A protein surface made mostly of helices poses a particular chemical problem. Most of its backbone hydrogen-bonding groups are already paired, so a binder must fit against the nonpolar side chains, find the few backbone groups still available, and accommodate the charges nearby. Here the surface belongs to a tetracyclin repressor-like C-terminal domain-containing protein from Micromonospora sp. KC213, and the binder is a nanobody with three variable loops, CDR1 to CDR3.

Target sequence: MFVDVGEGGQPALSVLLRAAPTHGDATERLQGVFDRQFLPVFRAAYPDQPDIDQRAALVFSQTIGMAYCRYLLRLEPLASMDKNAVHQAIAGVIRHFLTEPIAGPASDSM

Starting nanobody: DVQLVESGGGLVQPGGSLRLSCAASESIKDVPLMAWYRQGPGEQRELVAVIKSDGSTNYADSVKGRFTISRDNAKNMVYLLMSNLRPEDTAVYYCNRGLFSPWGQGTQVTVSS

The predicted pose of the binder on its target:
């Protein structure tokens, strides 16, 4: 799964997520992960997309939300769903945020 | 669980070439982004190259024209062809999906002057 909360050589994502509501240092580390690891690949992949930072943040939030609910909170039925089915569903959401209009307060309607 | 295993590193002289390989344990055809990163001694990990599912690519300025990223979805492989290597390319090279995937062990590339 592209959101693996293992305990390898990096701070485990699960530790950061558990600490973030109560520790500002964990929040700063998560911001650093977004700024240094996550966002640059999206900027590099979509260099002509003016709202890519916002889109990447939305993708990040969905990835974090799935990991939090599935692996930390272990909410059912998500925790027991087949990993490939979850991956496929989340991939669809990611594609949506990267390819479709994002609603907002911009001057353009639609 | 997609595991990514890097290989193909080694010791090479300046001006030489290497091809790094990244083997995925599951299909990568629907993964939106695959990327190579590198981390030199005492440095932060940096993005080197990215390839999208449609095959389009982008590169860090430091490697443009010398490195080529490619993917083979049938073999679940991502490659980094490195040409005209320089001592500053010395690093551990990592393959990743650009998301919260665990980092592999990487593969060491050493360009000795």
């Amino acid at each position: 799964m592209f959101v693996d909360v293992g305990e390898g050589g990096q701070p485990a994502l699960s530790v950061l997520l558990r600490a973030a509501p109560t520790h500002g240092d964990a929040t700063e580390r998560l911001q650093g992960v977004f700024d240094r690891q996550f966002l640059p690949v999206f900027r590099a992949a979509y260099p002509d997309q003016p709202d890519i930072d916002q889109r990447a943040a939305l993708v990040f939030s969905q990835t974090i939300g799935m990991a939090y609910c599935r692996y930390l909170l272990r909410l059912e039925p998500l925790a027991s769903m087949d990993k490939n089915a979850v991956h496929q569903a989340i991939a669809g959401v990611i594609r949506h945020f990267l390819t479709e209009p994002i609603a907002g307060p911009a001057s353009d309607s639609m | 669980d997609v595991q990514l295993v890097e290989s193909g590193g080694g010791l090479v002289q300046p001006g030489g070439s290497l091809r790094l390989s990244c083997a995925a344990s599951e299909s990568i055809k629907d993964v939106p982004l695959m990327a190579w990163y590198r981390q030199g001694p005492g440095e932060q990990r940096e993005l080197v190259a990215v390839i999208k599912s449609d095959g389009s690519t982008n590169y860090a300025d430091s490697v443009k024209g010398r490195f080529t990223i490619s993917r083979d979805n049938a073999k679940n492989m991502v490659y980094l062809l490195m040409s005209n290597l320089r001592p500053e390319d010395t690093a551990v090279y990592y393959c990743n999906r650009g998301l919260f995937s665990p980092w592999g062990q990487g593969t060491q590339v050493t360009v000795s002057s």

None of these binders has been made or assayed, and all structures and binding effects are predictions.

At the start, binder Leu33, Val50, Lys52 and Asn58 gather around the target stretch from Val41 to Pro47. Binder Pro32 rests on target Ile94, while binder Leu99 and Phe100 meet nonpolar target residues including Phe38 and Phe60. Each variant is built from, and compared with, the best design so far, called the parent sequence. Swaps always name binder residues.

## Variant 1: positions 30 and 52

Asp30Asn in CDR1 and Lys52Arg in CDR2 together decrease predicted affinity, so the parent sequence stays. Binder Asp30 originally grazes target Arg95, and binder Lys52 hydrogen-bonds to the backbone of target Ala45. The variant cannot be placed reliably on the target, so contacts cannot explain the loss.

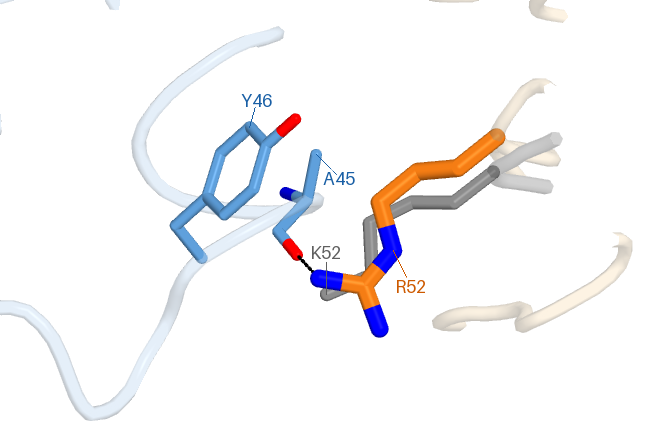
Lys52Arg beside target Ala45 and Tyr46, with the old side chain gray, the new one orange and target residues blue. Only one of the repeated predictions is pictured each time, with dashes for its possible hydrogen bonds; the text counts only contacts that most of the models share.

## Variant 2: positions 32 and 53

With Pro32Ile in CDR1 and Ser53Asp in CDR2, the modelled interaction gets stronger, and this becomes the parent sequence. Proline touches only target Ile94, whereas isoleucine also reaches Ala91 and Arg95 as the binder repositions. Aspartate replaces an unengaged serine and forms a salt bridge with target Arg95. Both broader nonpolar contact and charge pairing plausibly help, but their shares cannot be separated.

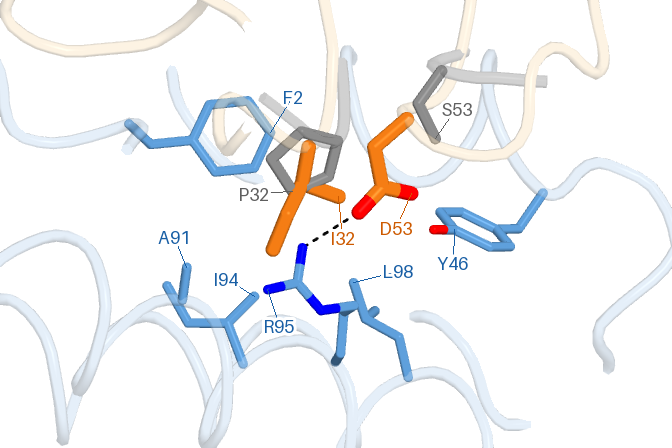
Pro32Ile and Ser53Asp with target Ala91, Ile94 and Arg95.

## Variant 3: positions 30 and 53

Asp30Pro and Asp53Phe leave predicted affinity about level and are not kept. Both aspartates lose their salt bridges to target Arg95. The proline only brushes target Ala91, but the phenylalanine lies against target Arg95 and Thr99, which may offset the lost charge pairing.

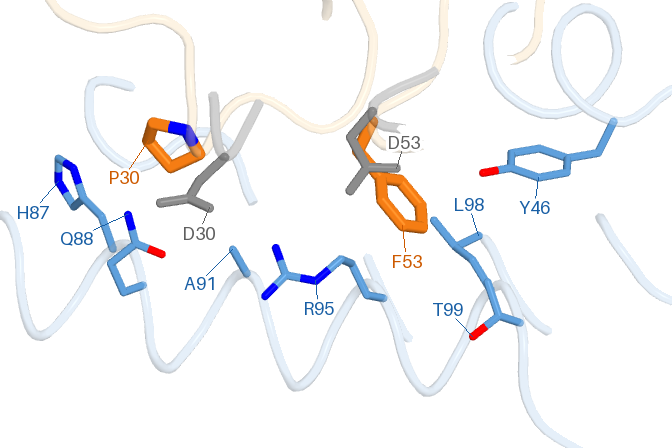
Asp30Pro and Asp53Phe with target Gln88, Ala91, Arg95 and Thr99.

## Variant 4: positions 33, 98 and 99

Leu33Ala in CDR1, with Gly98Leu and Leu99Thr in CDR3, performs much like the parent sequence in silico and is set aside. Shortening binder residue 33 removes its contacts with target Val41, Phe42 and Ala45, but the new binder Leu98 covers Val41 and Phe42. In the altered pose, binder residue 99 leaves the target's Phe38 region for Ile94. One leucine seems to stand in for another from a different loop.

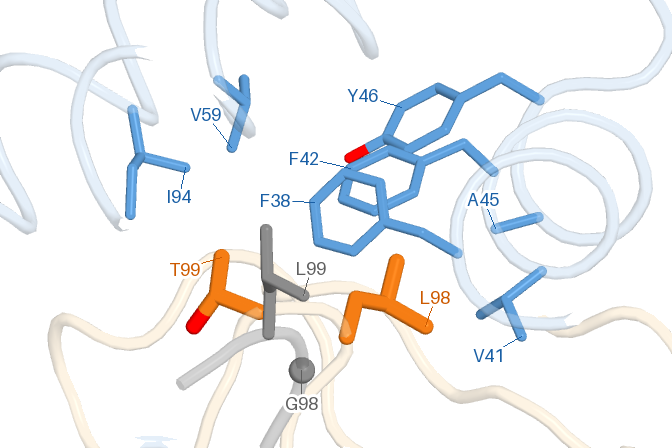
Leu99Thr and Gly98Leu with target Val41, Phe42 and Ile94, the old binder overlaid on the new pose.

## Variant 5: positions 30 and 52

The calculation is indifferent to Asp30His with Lys52Arg, and the parent sequence stands. The binder moves, and histidine keeps the contact with target Gln88 without the salt bridge to target Arg95. Arginine reproduces lysine's hydrogen bond to the target Ala45 backbone, as suits another long, positively charged donor.

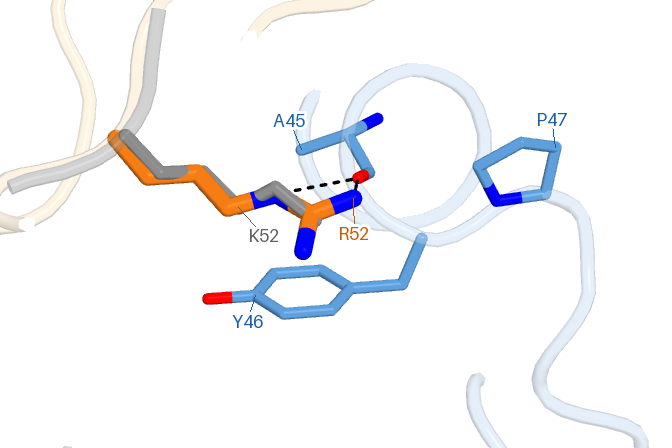
Lys52Arg with target Ala45, Tyr46 and Pro47.

## Variant 6: positions 56, 98 and 101

Ser56Lys in CDR2, with Gly98Asn and Ser101Asp in CDR3, hardly changes predicted affinity and is not retained. The lysine and aspartate find no lasting partner, and the asparagine only skims target Phe38. As the binder resettles, its Asp30 loses the salt bridge while its framework Leu47 gains contact with target Val41.

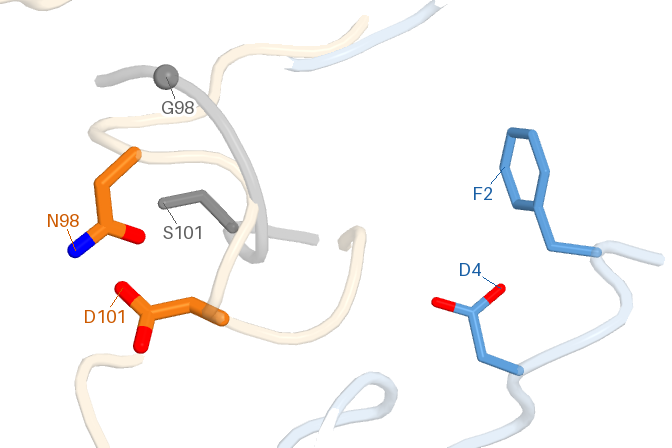
Gly98Asn and Ser101Asp with target Phe2 and Asp4.

## Variant 7: positions 97 and 102

After Arg97Thr and Pro102Leu in CDR3, the modelled interaction is about as strong as before, and neither swap is kept. Threonine gives up a faint contact with target Met1, and leucine gains one with target Glu7. Binder Asp30 again loses its salt bridge in a changed pose, suggesting that this pairing is dispensable.

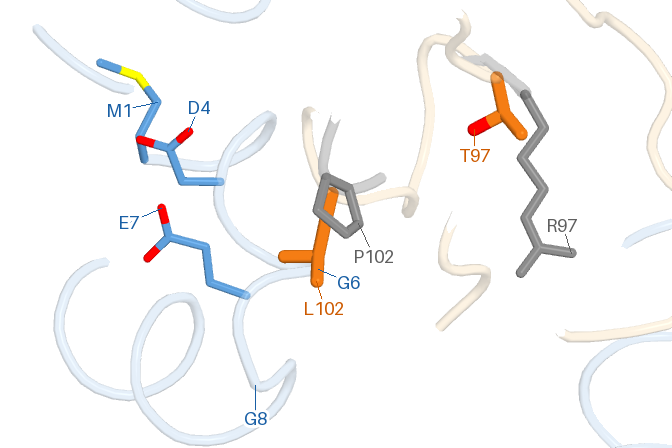
Pro102Leu and Arg97Thr with target Met1, Asp4 and Glu7.

## Variant 8: positions 30 and 31

Asp30Glu and Val31Leu in CDR1 roughly tie in silico with the parent sequence, which remains. Glutamate preserves the charge, yet after the binder shifts it only grazes target Gln88, Ala91 and Arg95. Keeping a charge thus does not guarantee keeping a salt bridge. Neither side chain at binder position 31 engages the target steadily.

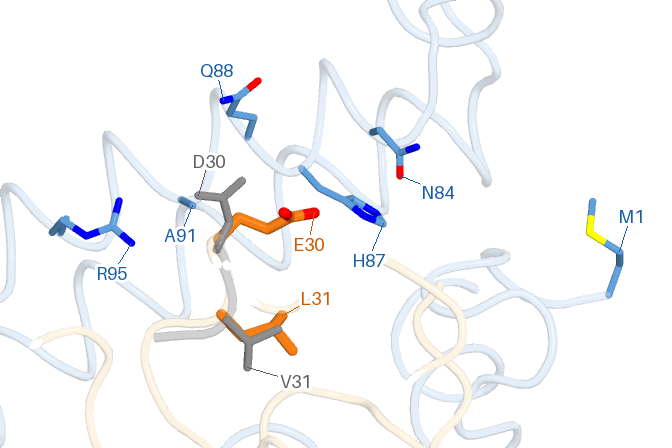
Asp30Glu and Val31Leu with target Gln88, Ala91 and Arg95.

## Variant 9: positions 58 and 100

Asn58Tyr in CDR2 and Phe100Ile in CDR3 bring no clear change in predicted affinity and are dropped. Binder residue 58 moves from target Pro47 to Ala44. Isoleucine keeps target Leu13 but trades Val3, Val33 and Phe60 for Thr63 and Ile64. This largely nonpolar region appears to accept more than one shape, although the whole binder also rearranges.

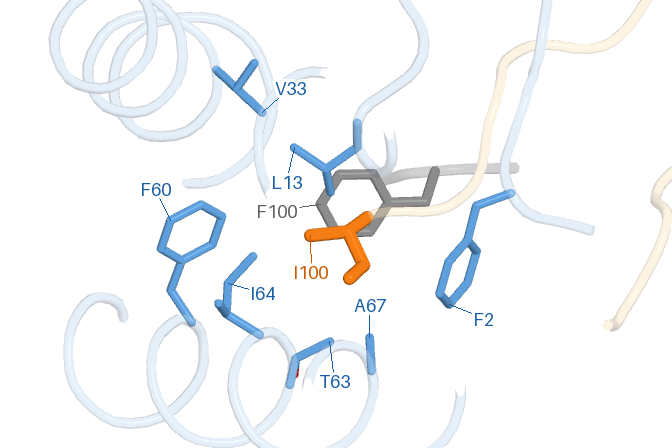
Phe100Ile with target Leu13, Val33, Phe60, Thr63 and Ile64.

## Variant 10: positions 30 and 99

Asp30Asn with Leu99Ala is favored by the calculation, and both swaps enter the parent sequence. Asparagine gives up the salt bridge to target Arg95 and lies against His87 and Gln88. Where leucine touches target Val33, Gln37, Phe38 and Phe60, alanine keeps only Gln37, while binder Leu47 gains target Val41. A smaller residue may let the binder seat more comfortably, but the contacts do not clearly explain the gain.

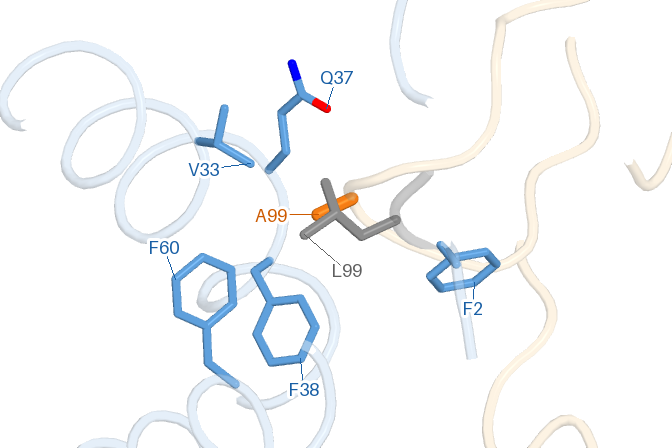
Leu99Ala with target Val33, Gln37, Phe38 and Phe60.

## Variant 11: positions 52 and 100

Lys52Arg with Phe100Leu underperforms in silico and is discarded. Arginine keeps lysine's contacts. Leucine retains target Thr63 and gains Phe38, but loses the ring's contacts with Phe2, Leu13 and Phe60. Binder Ile32 also parts from target Ala91, so the cost cannot be traced to one place.

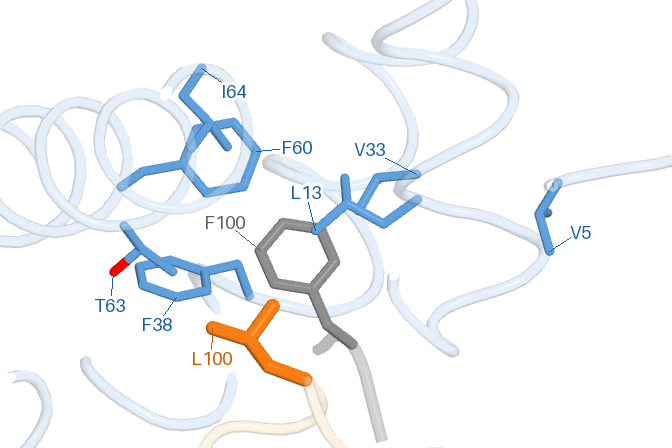
Phe100Leu with target Leu13, Phe38, Phe60 and Thr63.

## Variant 12: positions 52, 58 and 101

Lys52Arg, Asn58Ile and Ser101Arg weaken the modelled interaction, leaving the parent sequence in place. Binder Arg52 preserves the backbone hydrogen bond, while binder Ile58 exchanges target Ala44 for Ala45. Binder Arg101 loses serine's contact with target Phe2 and scarcely reaches Asp4 and Gln37. Binder Leu33 and Val50 lose target Val41 and Ala44 respectively, so a looser fit on that helix may contribute.

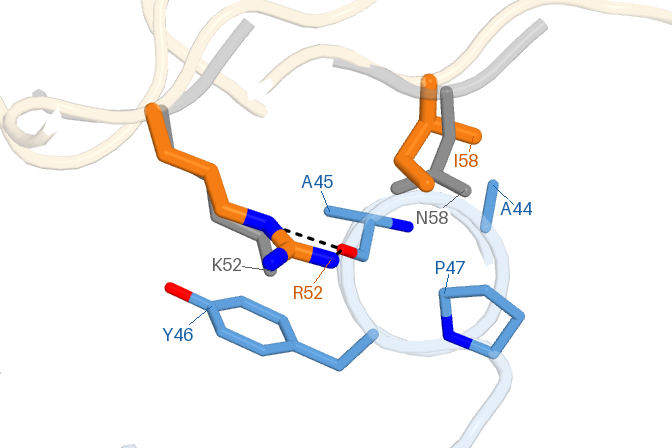
Lys52Arg and Asn58Ile with target Ala44, Ala45, Tyr46 and Pro47.

## Variant 13: positions 98 and 101

With Gly98Ala and Ser101Arg, predicted affinity holds roughly steady, and the parent sequence is unchanged. The added methyl group meets target Phe42, while arginine trades the contact with target Phe2 for glancing ones with Asp4 and Gln10. Small gains and losses may cancel.

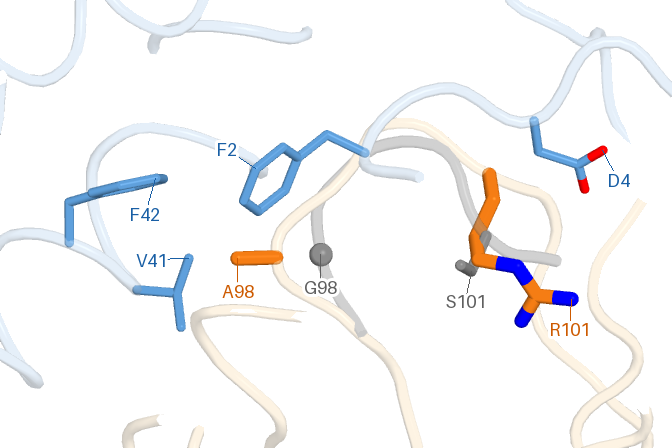
Gly98Ala and Ser101Arg with target Phe2, Asp4, Val41 and Phe42.

## Variant 14: positions 52, 56 and 98

Lys52Arg, Ser56Lys and Gly98Asp increase predicted affinity, and all are carried forward. Arginine holds target Ala45 and Tyr46 as lysine does, binder Lys56 has no steady partner, and binder Asp98 lightly touches target Phe2 and Phe38. Nearby, binder Asn58 leaves target Pro47 and hydrogen-bonds to the target Ala44 backbone. That bond may underlie the gain, but no single swap can be credited, and arginine also appears in level and disfavored variants.

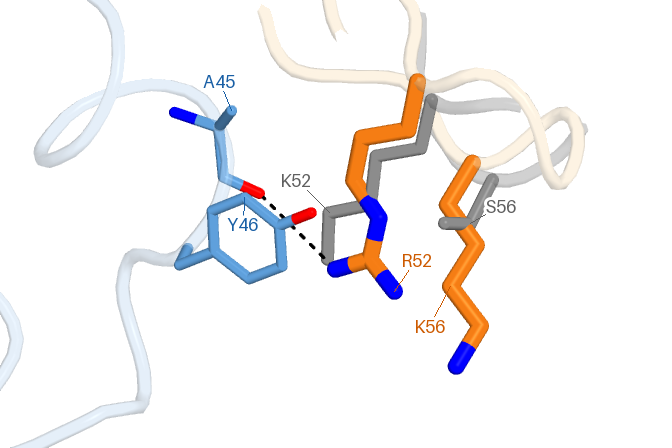
Lys52Arg and Ser56Lys with target Ala45 and Tyr46.

## Variant 15: positions 50 and 101

Val50Tyr in CDR2 with Ser101Thr is strongly disfavored by the calculation and is not kept. Tyrosine touches the same target residues as valine, namely Val41, Ala44 and Ala45, and binder residue 101 stays unengaged. Binder Leu33, however, slips from target Val41 to Tyr46. Alanines let a partner approach a helix closely, and a bulky ring probably disturbs that fit.

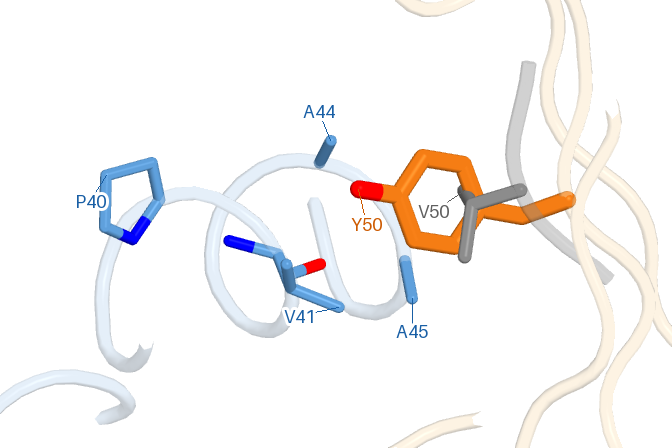
Val50Tyr with target Pro40, Val41, Ala44 and Ala45.

## Variant 16: positions 50 and 53

With Val50Met and Asp53Gln, the modelled interaction gets much weaker, so the parent sequence stays. Methionine loses target Val41, and glutamine reduces the salt bridge with target Arg95 to a hydrogen bond. The binder is displaced, its Asn30 losing target Ala91 and its Leu33 losing target Phe42. Since variant 3 tolerates losing this aspartate, extra length at position 50 is a plausible cause, though either swap could contribute.

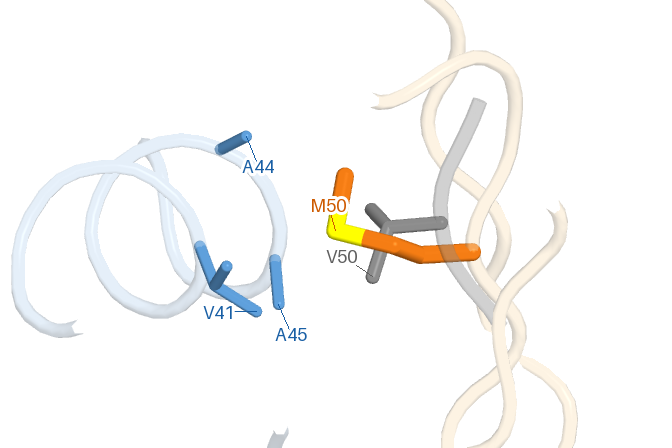
Val50Met with target Val41, Ala44 and Ala45.

## Variant 17: positions 52 and 58

Arg52Leu and Asn58Thr sharply decrease predicted affinity and are rejected. Leucine still touches target Tyr46 and threonine touches target Ala44, but the hydrogen bonds to the Ala45 and Ala44 backbone vanish. Leucine's side chain has no donor, and threonine's may be too short. These losses probably matter, along with contacts shed by binder Asn30, Leu33 and Val50.

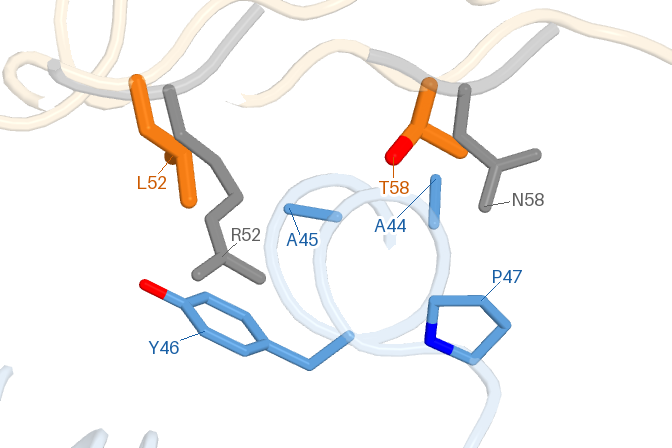
Arg52Leu and Asn58Thr with target Ala44, Ala45 and Tyr46.

## Variant 18: positions 31 and 100

Val31Thr with Phe100Leu outperforms the parent sequence in silico and replaces it. Binder residue 31 still has no steady contact, and leucine keeps target Phe38 while releasing Leu13 and Phe60. Elsewhere, binder Asn30 gains target His87 and binder Ala99 gains target Val41. Phe100Leu also occurs in the disfavored variant 11, so either its effect depends on the surrounding sequence or the accompanying swaps decide the outcome.

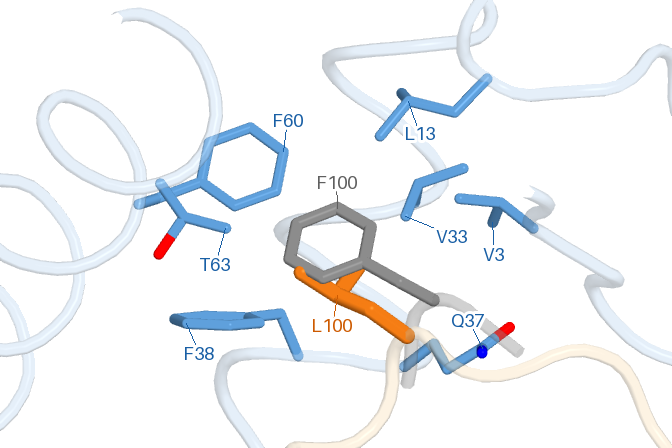
Phe100Leu with target Leu13, Phe38 and Phe60.

## Variant 19: positions 33 and 100

Leu33Tyr and Leu100Phe lower predicted affinity, and neither is adopted. The restored phenylalanine adds target Phe2, Phe60 and Thr63, while tyrosine keeps target Val41 and Phe42 but loses Ala45. Binder Ala99 loses its backbone hydrogen bond to target Gln37, and binder Asn30 and Val50 lose target His87 and Val41 respectively. The larger rings may unsettle the rest of the interface.

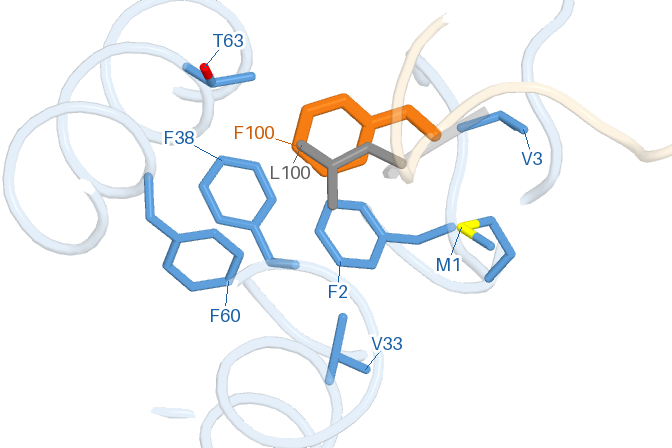
Leu100Phe with target Phe2, Phe38, Phe60 and Thr63.

## What the target asks of a binder

Variant 18 is the best design overall, with a far stronger modelled interaction than the start and a confidently predicted interface. It carries Asp30Asn, Val31Thr, Pro32Ile, Lys52Arg, Ser53Asp, Ser56Lys, Gly98Asp, Leu99Ala and Phe100Leu.

Final nanobody: DVQLVESGGGLVQPGGSLRLSCAASESIKNTILMAWYRQGPGEQRELVAVIRDDGKTNYADSVKGRFTISRDNAKNMVYLLMSNLRPEDTAVYYCNRDALSPWGQGTQVTVSS

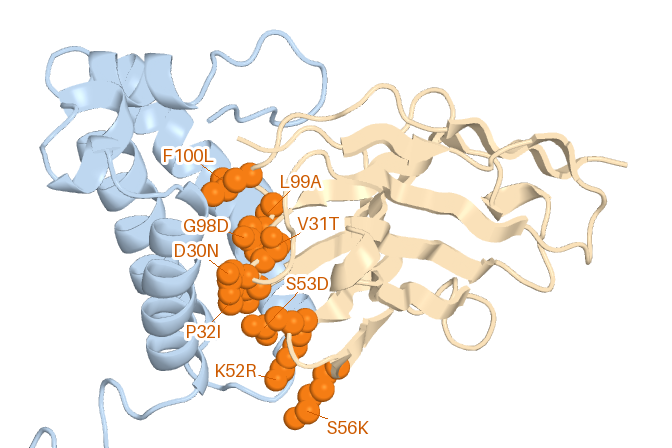
The whole final complex, with the target pale blue, the binder pale orange and side chains that differ from the start as orange spheres.

Because the swaps come in groups, preferences at single positions are inferences. The predictions favor modest aliphatic side chains, binder Leu33 and Val50, over the patch formed by target Val41, Phe42, Ala44 and Ala45. They also favor hydrogen-bond donors, binder Arg52 or Lys52 together with Asn58, where the end of that helix exposes the target backbone.

Along the target helix from His87 to Arg95, the favored set is binder Asn30, a branched nonpolar Ile32, and Asp53 to pair with the target's arginine. A second acid at binder position 30 appears unnecessary. In CDR3, a small Ala99 and a nonpolar Leu100 suit target Gln37 and Phe38 in the final sequence.

The calculation disfavors variants that enlarge binder position 50, put tyrosine at 33, or remove the hydrogen bonds from 52 and 58 together. On this surface, it tends to favor side chains that preserve their neighbors' fit over those that simply touch more of the target.